# Design review: a minibinder against a Halobacteria resolvase

The target is a resolvase from Halobacteria, possibly a single domain of it.

Target sequence: MTVACYARVSTADQQLDRQIESITDYAQNRLDASLQDVDIYRDKSTGTDTDRSGYQALMDAADAGDIDAVIVHQVSRIARSVSDLESTAERLRGSGVELHIISEGLQMTPDSQDPYQKALFQMLGVFSELEAEIKRQNVREGIAARRQSDEYRHGRAPLGFDKENGELIQQPQYHQICEVLDQVVRDELSQRQAAKQINSSRRTVRRAINERPELYGL

Starting binder sequence: MDEMFLEIFKVMRDSLKIVKELYKNGEITSEQFEAFLSLSFIIFKKLIKLIEKYEKKEKKKKKKQ

Predicted complex (target, then binder):
Amino acid sequence: MTVACYARVSTADQQLDRQIESITDYAQNRLDASLQDVDIYRDKSTGTDTDRSGYQALMDAADAGDIDAVIVHQVSRIARSVSDLESTAERLRGSGVELHIISEGLQMTPDSQDPYQKALFQMLGVFSELEAEIKRQNVREGIAARRQSDEYRHGRAPLGFDKENGELIQQPQYHQICEVLDQVVRDELSQRQAAKQINSSRRTVRRAINERPELYGL
Amino acid sequence: MDEMFLEIFKVMRDSLKIVKELYKNGEITSEQFEAFLSLSFIIFKKLIKLIEKYEKKEKKKKKKQ
């Protein structure tokens, strides 16, 4: 049995060694895995670094059939939203890979006939759809942000907008821009890659996300 | 949006009924039951926060009209 342990540390959390120890103990004691069959994947989320290379390597190995189970200490280490958790869990399930989350006690298995597993995935799926719909509605209501400061009325138009008679008008590509910025916030796309996709600069992408996220439903 | 909140509550209710019956019949462990309840609570808290955020947003729109 090949087990993948995933750990992620942030600026506020520097207990990586304890995460790895907890995860490997779970692999040995609950899954009866030998240490030779445990692969460790790790990421750091510090500053503006949005690279999830450890996560991507893990998911690639799962897709290739090289992993039987994934262990994470807690939900927040692998997902920032219910949609993110649902997407990860569904991809692992599609590859026949178990997902174990120690702190929450969650065990998500690929058995599609198990009514317990059906109930788990139904809960994730319907809330994930709600999160997506709310984000789509926030994007449609980006014009509400035009009621902000005088700087807004006298400065350059923000990314995705034109100014007309002191009001912000959405450009035709506004919704594409919101989707790209959302991928950056989700760590699915780098700021540099996002800038290329929307024909802008990394500085402009960073400012949009950090200074005016309400304009894009972030 | 009210329809989507209602759908979430229906799925949560129906899923909980299924899991409670599984536990009552001995088909899942108490650990599995507790994990499902913990996930349900996390999702419920997020749902309540989203409802509150949506209601505040609607109140602001009405005041500006």

All structures and binding outcomes here are computed predictions of the interface and its quality, and none has been checked by experiment.

## 1. M4I

After M4I, the binder is predicted to bind about as before. In the binder's first helix, M4 rests against target E129, L130 and E133, whereas the shorter, branched isoleucine only grazes the last two. Methionine's reach therefore seems to contribute little. The starting design remains the incumbent, the best design so far and the base for the next variant.

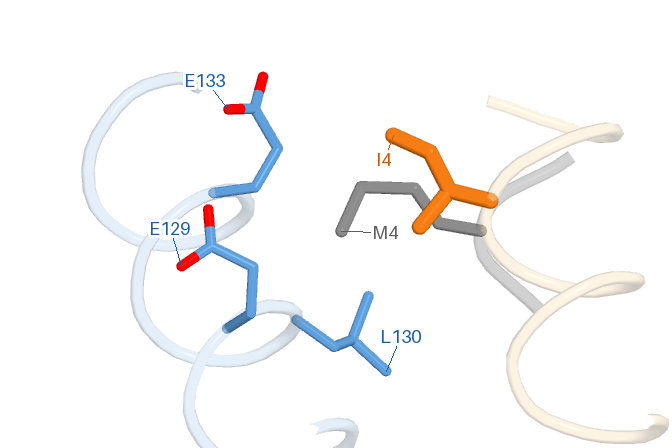
M4I beside target E129, L130 and E133, with the old side chain in gray, the new one in orange and target residues in blue. Here and below, any dashes link polar atoms that lie close in one sampled model; the description keeps to bonds found in a majority of the models.

## 2. Q32D/F36R/I43M

When introduced into this binder, Q32D/F36R/I43M severely impairs predicted binding. All three positions lie in the second helix. In the incumbent, Q32 lies against target Y116 and makes a backbone hydrogen bond with it, F36 sits among target Y116, A119, L120 and M123, and I43 meets target M123 and F127.

The variant cannot be placed reliably on the target, so its contacts are unknown. Bringing charges onto a largely nonpolar surface is a plausible cause, but no single mutation can be blamed. The incumbent stays.

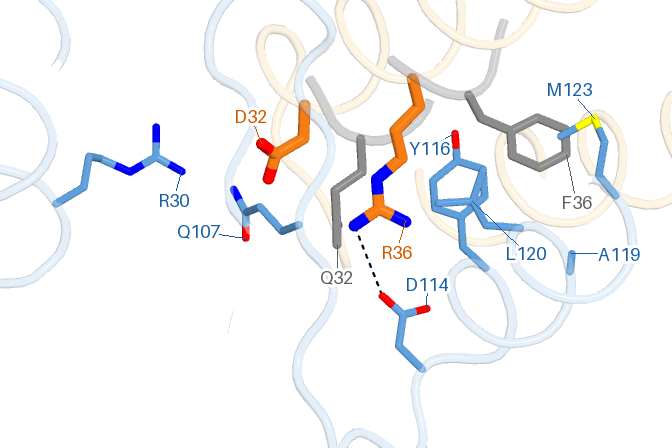
F36R and Q32D, with target residues including Y116, A119, L120 and M123.

## 3. I43L

The I43L variant is predicted to bind more strongly. Leucine keeps the contacts with target M123 and F127 and also reaches target V82. The two side chains are the same size but branch at different points, so the gain probably comes from a better fit to this hydrophobic patch. A potentially repulsive approach between binder K64 and target R147 also disappears, though it does so in variant 1 without benefit. I43L is carried forward.

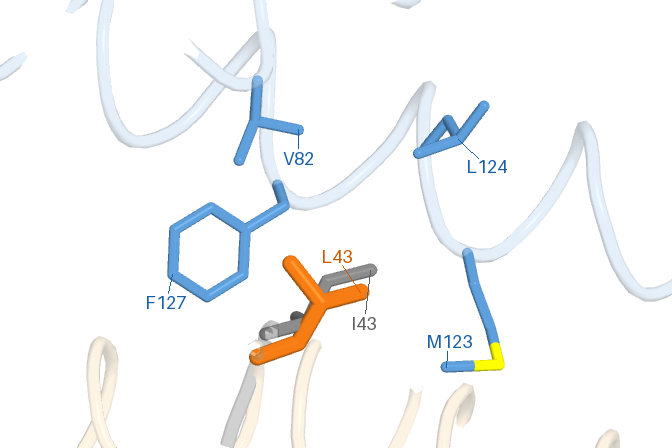
I43L with target V82, M123, L124 and F127.

## 4. F36Y/L47A/K61M

Consider F36Y/L47A/K61M: it leaves predicted binding essentially unchanged. Along the second helix, Y36 retains target A119, L120 and M123 but loses Y116. A47 gives up leucine's contact with target F127 and only brushes L130 and I134. M61 trades a salt bridge with target E141 for glancing contacts.

Elsewhere, binder L39, S40 and I42 gain contacts while M4, S15 and V19 lose some, so gains and losses may cancel. The I43L design remains the incumbent.

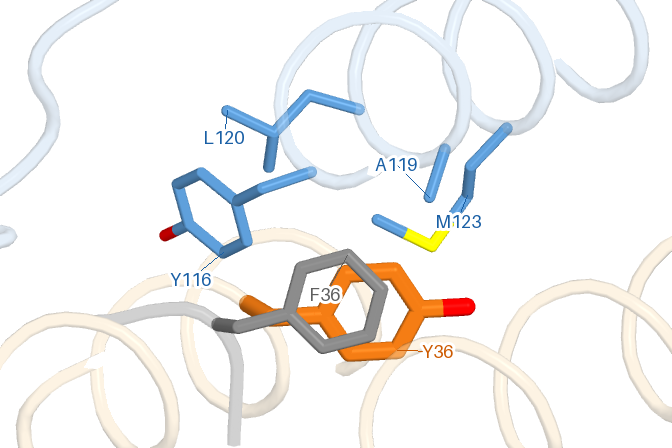
F36Y with target Y116, A119, L120 and M123.

## 5. S15Q/A35G/K62R

The S15Q/A35G/K62R variant shows better predicted binding. In the first helix, Q15 keeps serine's contacts with target A119 and M123 and extends to target Q122. In the second, A35 sits against target G105, while its glycine replacement lightly touches target E104, G105, L106 and Y116. Binder position 62 has no lasting contact as either lysine or arginine.

Binder L39 also gains target L124, and binder I42 gains target E104. Glutamine's length may help, and removing a methyl group may let the second helix settle closer, but neither effect is isolated. All three mutations join I43L in the new incumbent.

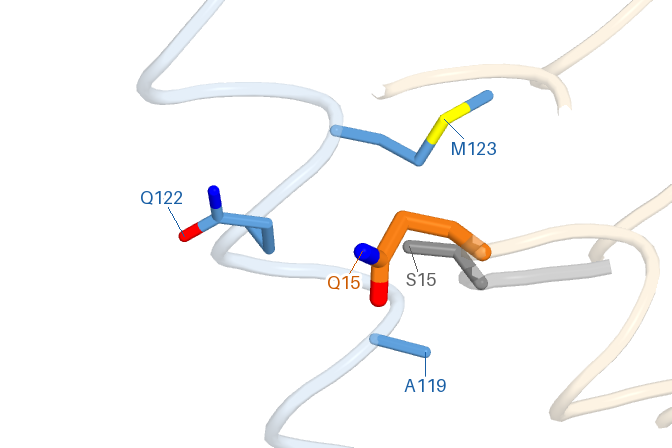
S15Q with target A119, Q122 and M123.

## 6. G35R

After G35R, the binder is expected to bind far more loosely. Arginine presses against target G105, where glycine makes only light contact. The salt bridge from binder E31 to target R30 is lost, as are the contacts of binder L39 with target L124 and binder I42 with target E104. The likely explanation is that the helix passes too close to the target's strand to accommodate a long, charged side chain. The incumbent keeps G35.

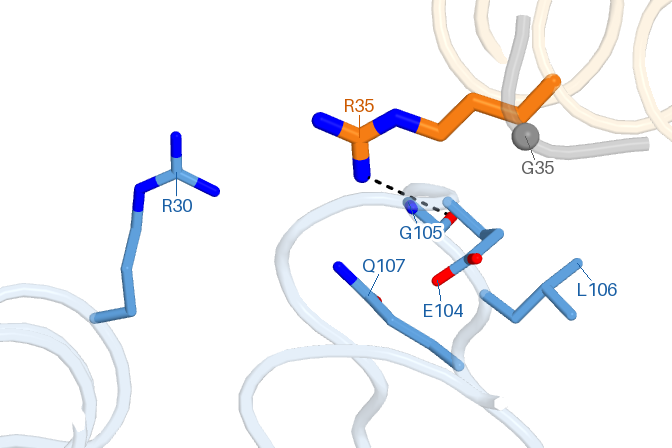
G35R with target R30, E104, G105, L106 and Q107.

## 7. L50Y

Introducing L50Y has no appreciable effect on predicted binding. In the second helix, L50 lies against target F127, L130 and I134. Tyrosine keeps F127 and I134, loses L130, and both touches and hydrogen-bonds to target E131. The new bond may only repay the lost nonpolar contact and the cost of taking polar groups out of water. The incumbent keeps L50.

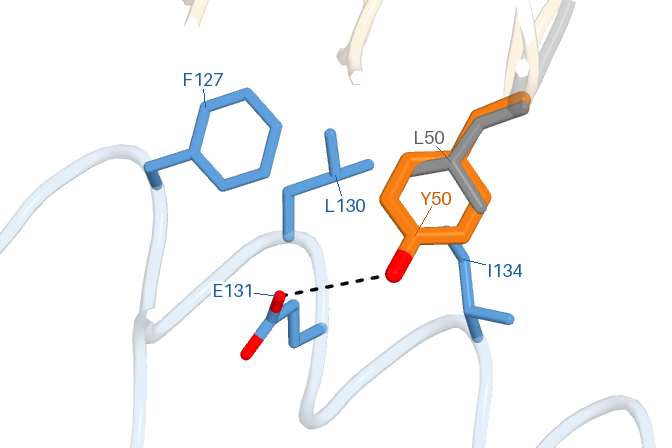
L50Y with target F127, L130, E131 and I134.

## 8. Y54H

The Y54H variant is expected to bind about as strongly as the incumbent. Neither ring makes a persistent target contact from this second-helix position, which probably explains the indifference. The mutation is not retained.

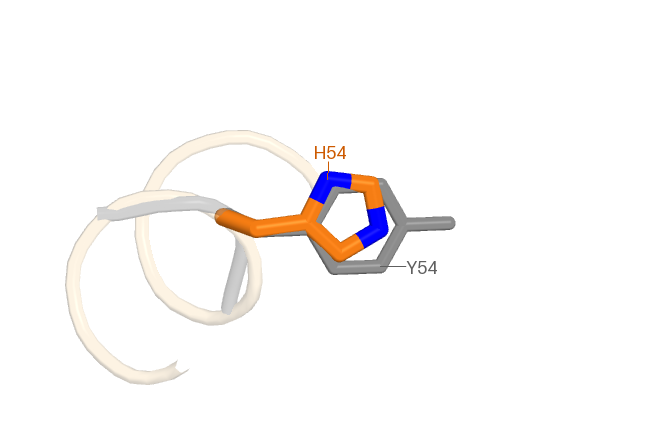
Y54H, with no target residue near enough to draw.

## 9. L43A

Next is L43A, which hurts predicted binding. Leucine spans target V82, M123 and F127, but alanine reaches only F127. Binder K46 and L50 also lose target F127, and binder V11 loses target Q122, although binder L47 gains target L130.

Read alongside I43L, this suggests that position 43 needs both hydrophobic volume and a suitable shape, and that it helps seat its neighbours. The incumbent keeps L43.

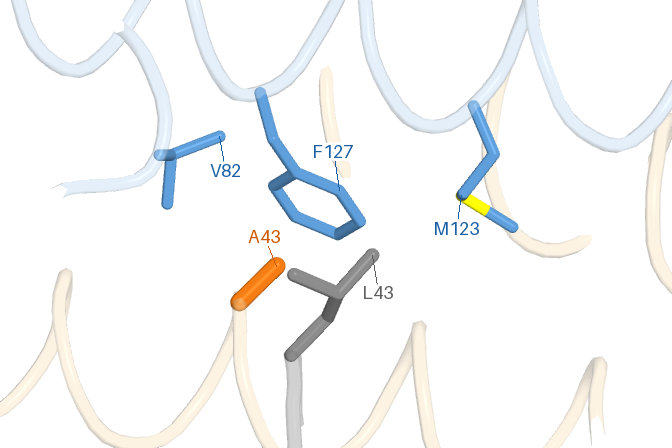
L43A with target V82, M123 and F127.

## 10. K24E/E34R/Y54H

The K24E/E34R/Y54H variant shows essentially unchanged binding in the prediction. Binder positions 24, in the first helix, and 54, in the second, have no stable target contact before or after. Binder E34 grazes target E104, and R34 similarly skims target S103, E104 and G105. A positive charge near that glutamate might look attractive, but the contact appears too marginal to matter. The incumbent stands.

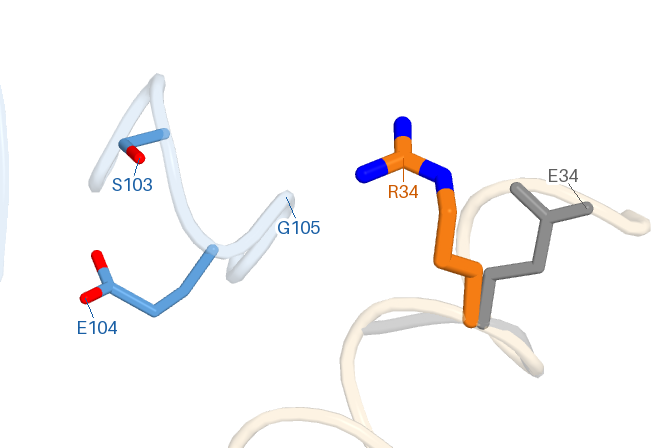
E34R with target S103, E104 and G105.

## 11. L39F/L43M/L50R

After L39F/L43M/L50R, the binder is predicted to bind more loosely. In the second helix, F39 adds target L120 to leucine's contacts with L106 and L124. M43 keeps target V82 and F127 but exchanges M123 for L85. R50 leaves target F127 and L130, keeps I134, and forms a salt bridge with target E131 and a hydrogen bond to the backbone of target G217. It also comes close to the positive charges of target K135 and R186.

The whole binder shifts, with F5, I8 and F9 gaining contacts and M4, V11 and Q15 losing some. The new polar bonds may not offset repulsion and disturbed packing, but the mutations' effects cannot be separated. None is kept.

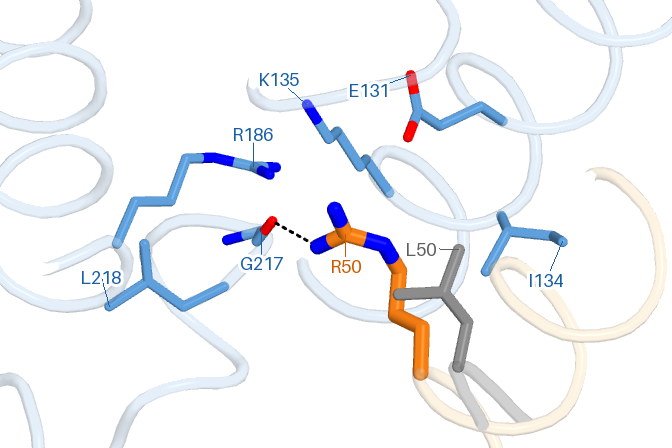
L50R with target residues including E131, I134, K135, R186 and G217, the old binder overlaid on the new pose.

## 12. K57R

When introduced into the incumbent, K57R makes little difference to predicted binding. Near the far end of the second helix, either residue hydrogen-bonds to target N138 and forms a salt bridge with target E141, so the two long, positive side chains appear interchangeable. An added contact between binder M12 and target F127 brings no evident benefit. K57 stays.

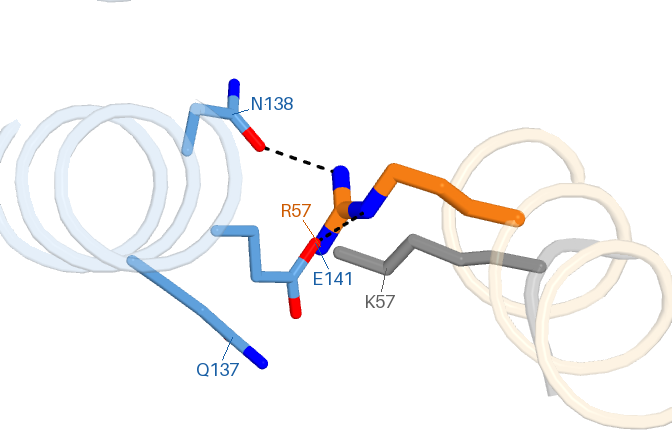
K57R with target Q137, N138 and E141.

## 13. E7K

The E7K variant is predicted to bind about as strongly as the incumbent. This first-helix position holds no consistent contact with the target under either charge, so the reversal presumably has little to act on. E7 stays.

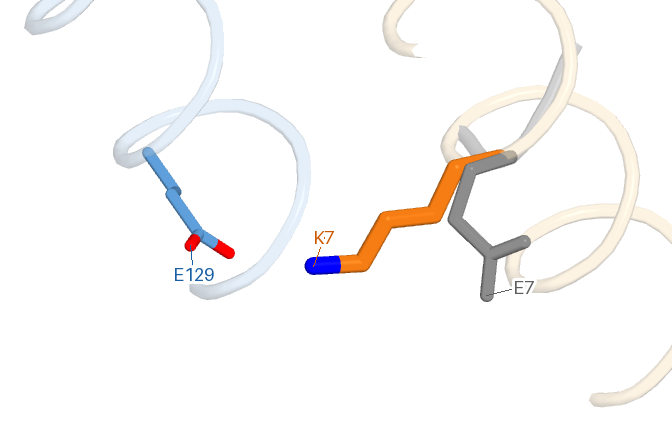
E7K with target E129.

## 14. F36Y/L39I/L47R

Take F36Y/L39I/L47R: it greatly weakens predicted binding. In the incumbent, F36 contacts target Y116, A119, L120 and M123, L39 meets target L106 and L124, and L47 lies against target F127. The variant yields no trustworthy bound arrangement to compare with these.

F36Y and a substitution at position 47 are both tolerated in variant 4. Suspicion therefore falls on arginine's charge and bulk beside target F127, the altered branching at position 39, or the combination. The incumbent is unchanged.

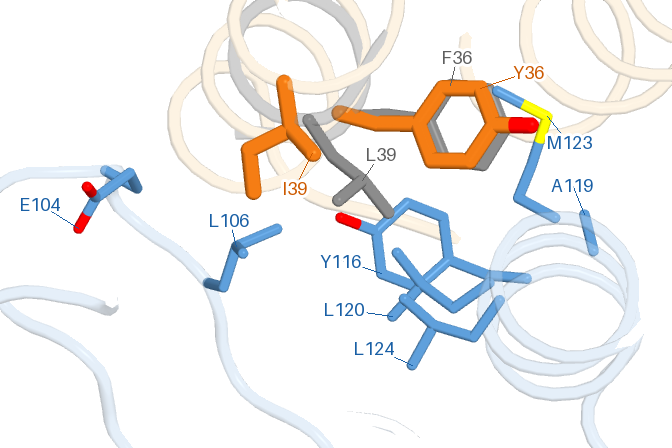
F36Y and L39I overlaid on the earlier design's pose, with target residues including L106, Y116, L120, M123 and L124.

## 15. I8V/S30D/L50Y

The I8V/S30D/L50Y variant shows about the same predicted binding. In the first helix, the smaller V8 preserves isoleucine's contacts with target V126 and L130. In the second, neither S30 nor D30 engages the target steadily, and Y50 again exchanges target L130 for a hydrogen-bonded contact with E131. Binder M4 gains target E129 and binder M12 gains target F127, without apparent advantage. The incumbent stands.

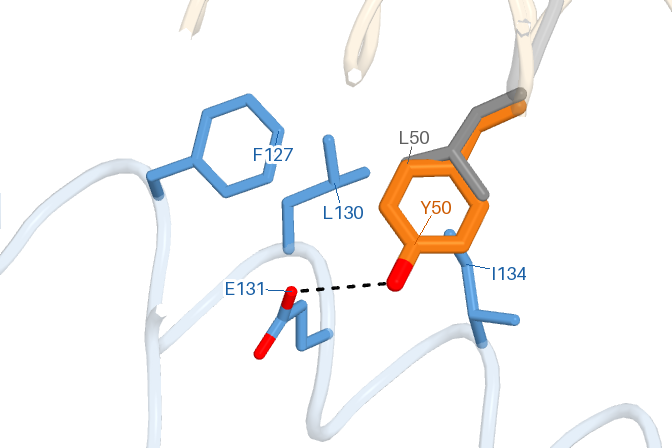
L50Y in the triple variant, with target F127, L130, E131 and I134.

## 16. S38A

After S38A, the binder is expected to bind much as before. Serine and alanine both sit against target E104 from the second helix, which suggests that the contact does not need the hydroxyl group. S38 stays.

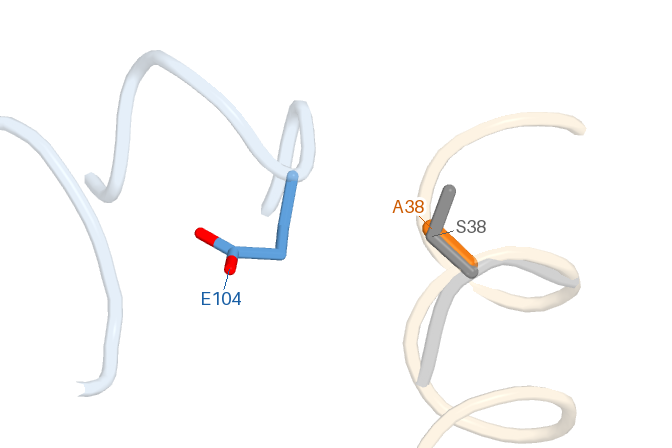
S38A with target E104.

## 17. E34T

Introducing E34T has no clear effect on predicted binding. Like glutamate, threonine only skims target E104 from the second helix. Together with variant 10, this suggests that charge matters little at binder position 34. The incumbent keeps E34.

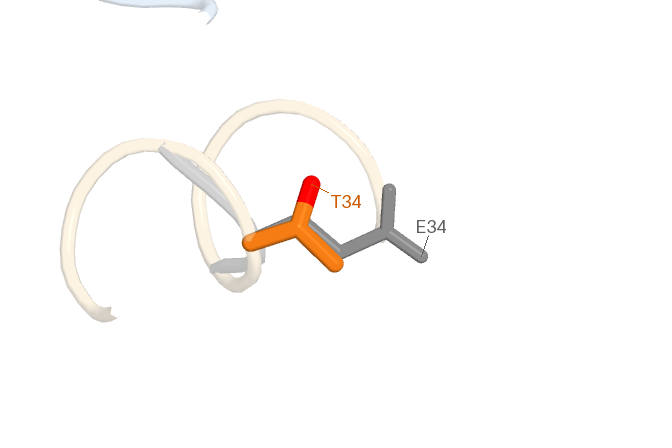
E34T, with no target residue close enough to be shown.

## The resulting design

The best design overall is variant 5, which carries S15Q/A35G/I43L/K62R relative to the start. It is predicted to bind far better than the starting binder, and its interface is modelled with confidence.

Final binder sequence: MDEMFLEIFKVMRDQLKIVKELYKNGEITSEQFEGFLSLSFILFKKLIKLIEKYEKKEKKKRKKQ

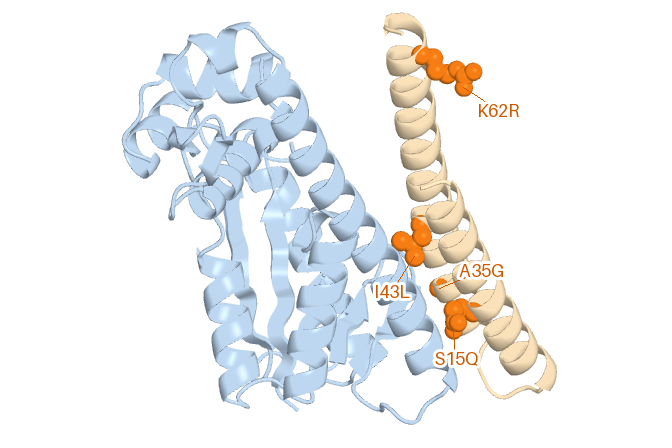
The final complex, with the target in pale blue, the binder in pale orange and the side chains that differ from the start as orange spheres.

## What this target wants from a binder

The predictions favor two helices presenting a mostly hydrophobic face to the target's helical surface from Y116 to I134, especially M123, F127 and L130. The clearest preference is at binder position 43, where leucine spans target V82, M123 and F127 and outperforms isoleucine and alanine. Binder F36, L39, L47 and L50 continue this face, with I8, V11, M12, V19 and L22 alongside, although most of these are not tested individually.

The predictions also favor a very small residue at binder position 35, opposite target G105. Glycine there and glutamine at 15 belong to the same improved variant, so their separate contributions are unknown. Around the core, binder E31 pairs with target R30, Q32 hydrogen-bonds with target Y116, and K57 and K61 pair with target E141. Arginine serves equally at 57, and the K61 bridge may be dispensable.

The changes to avoid are arginine or, by inference, similar bulk at 35, and truncation at 43. Charges at 32, 36, 47 or 50 also warrant caution, though each appears only alongside other mutations. The substitutions tried at binder positions 4, 7, 8, 24, 30, 34, 38 and 54 leave predicted binding about level, as does tyrosine at 50. On this evidence, the predictions reward close nonpolar fit more than additional hydrogen bonds or salt bridges.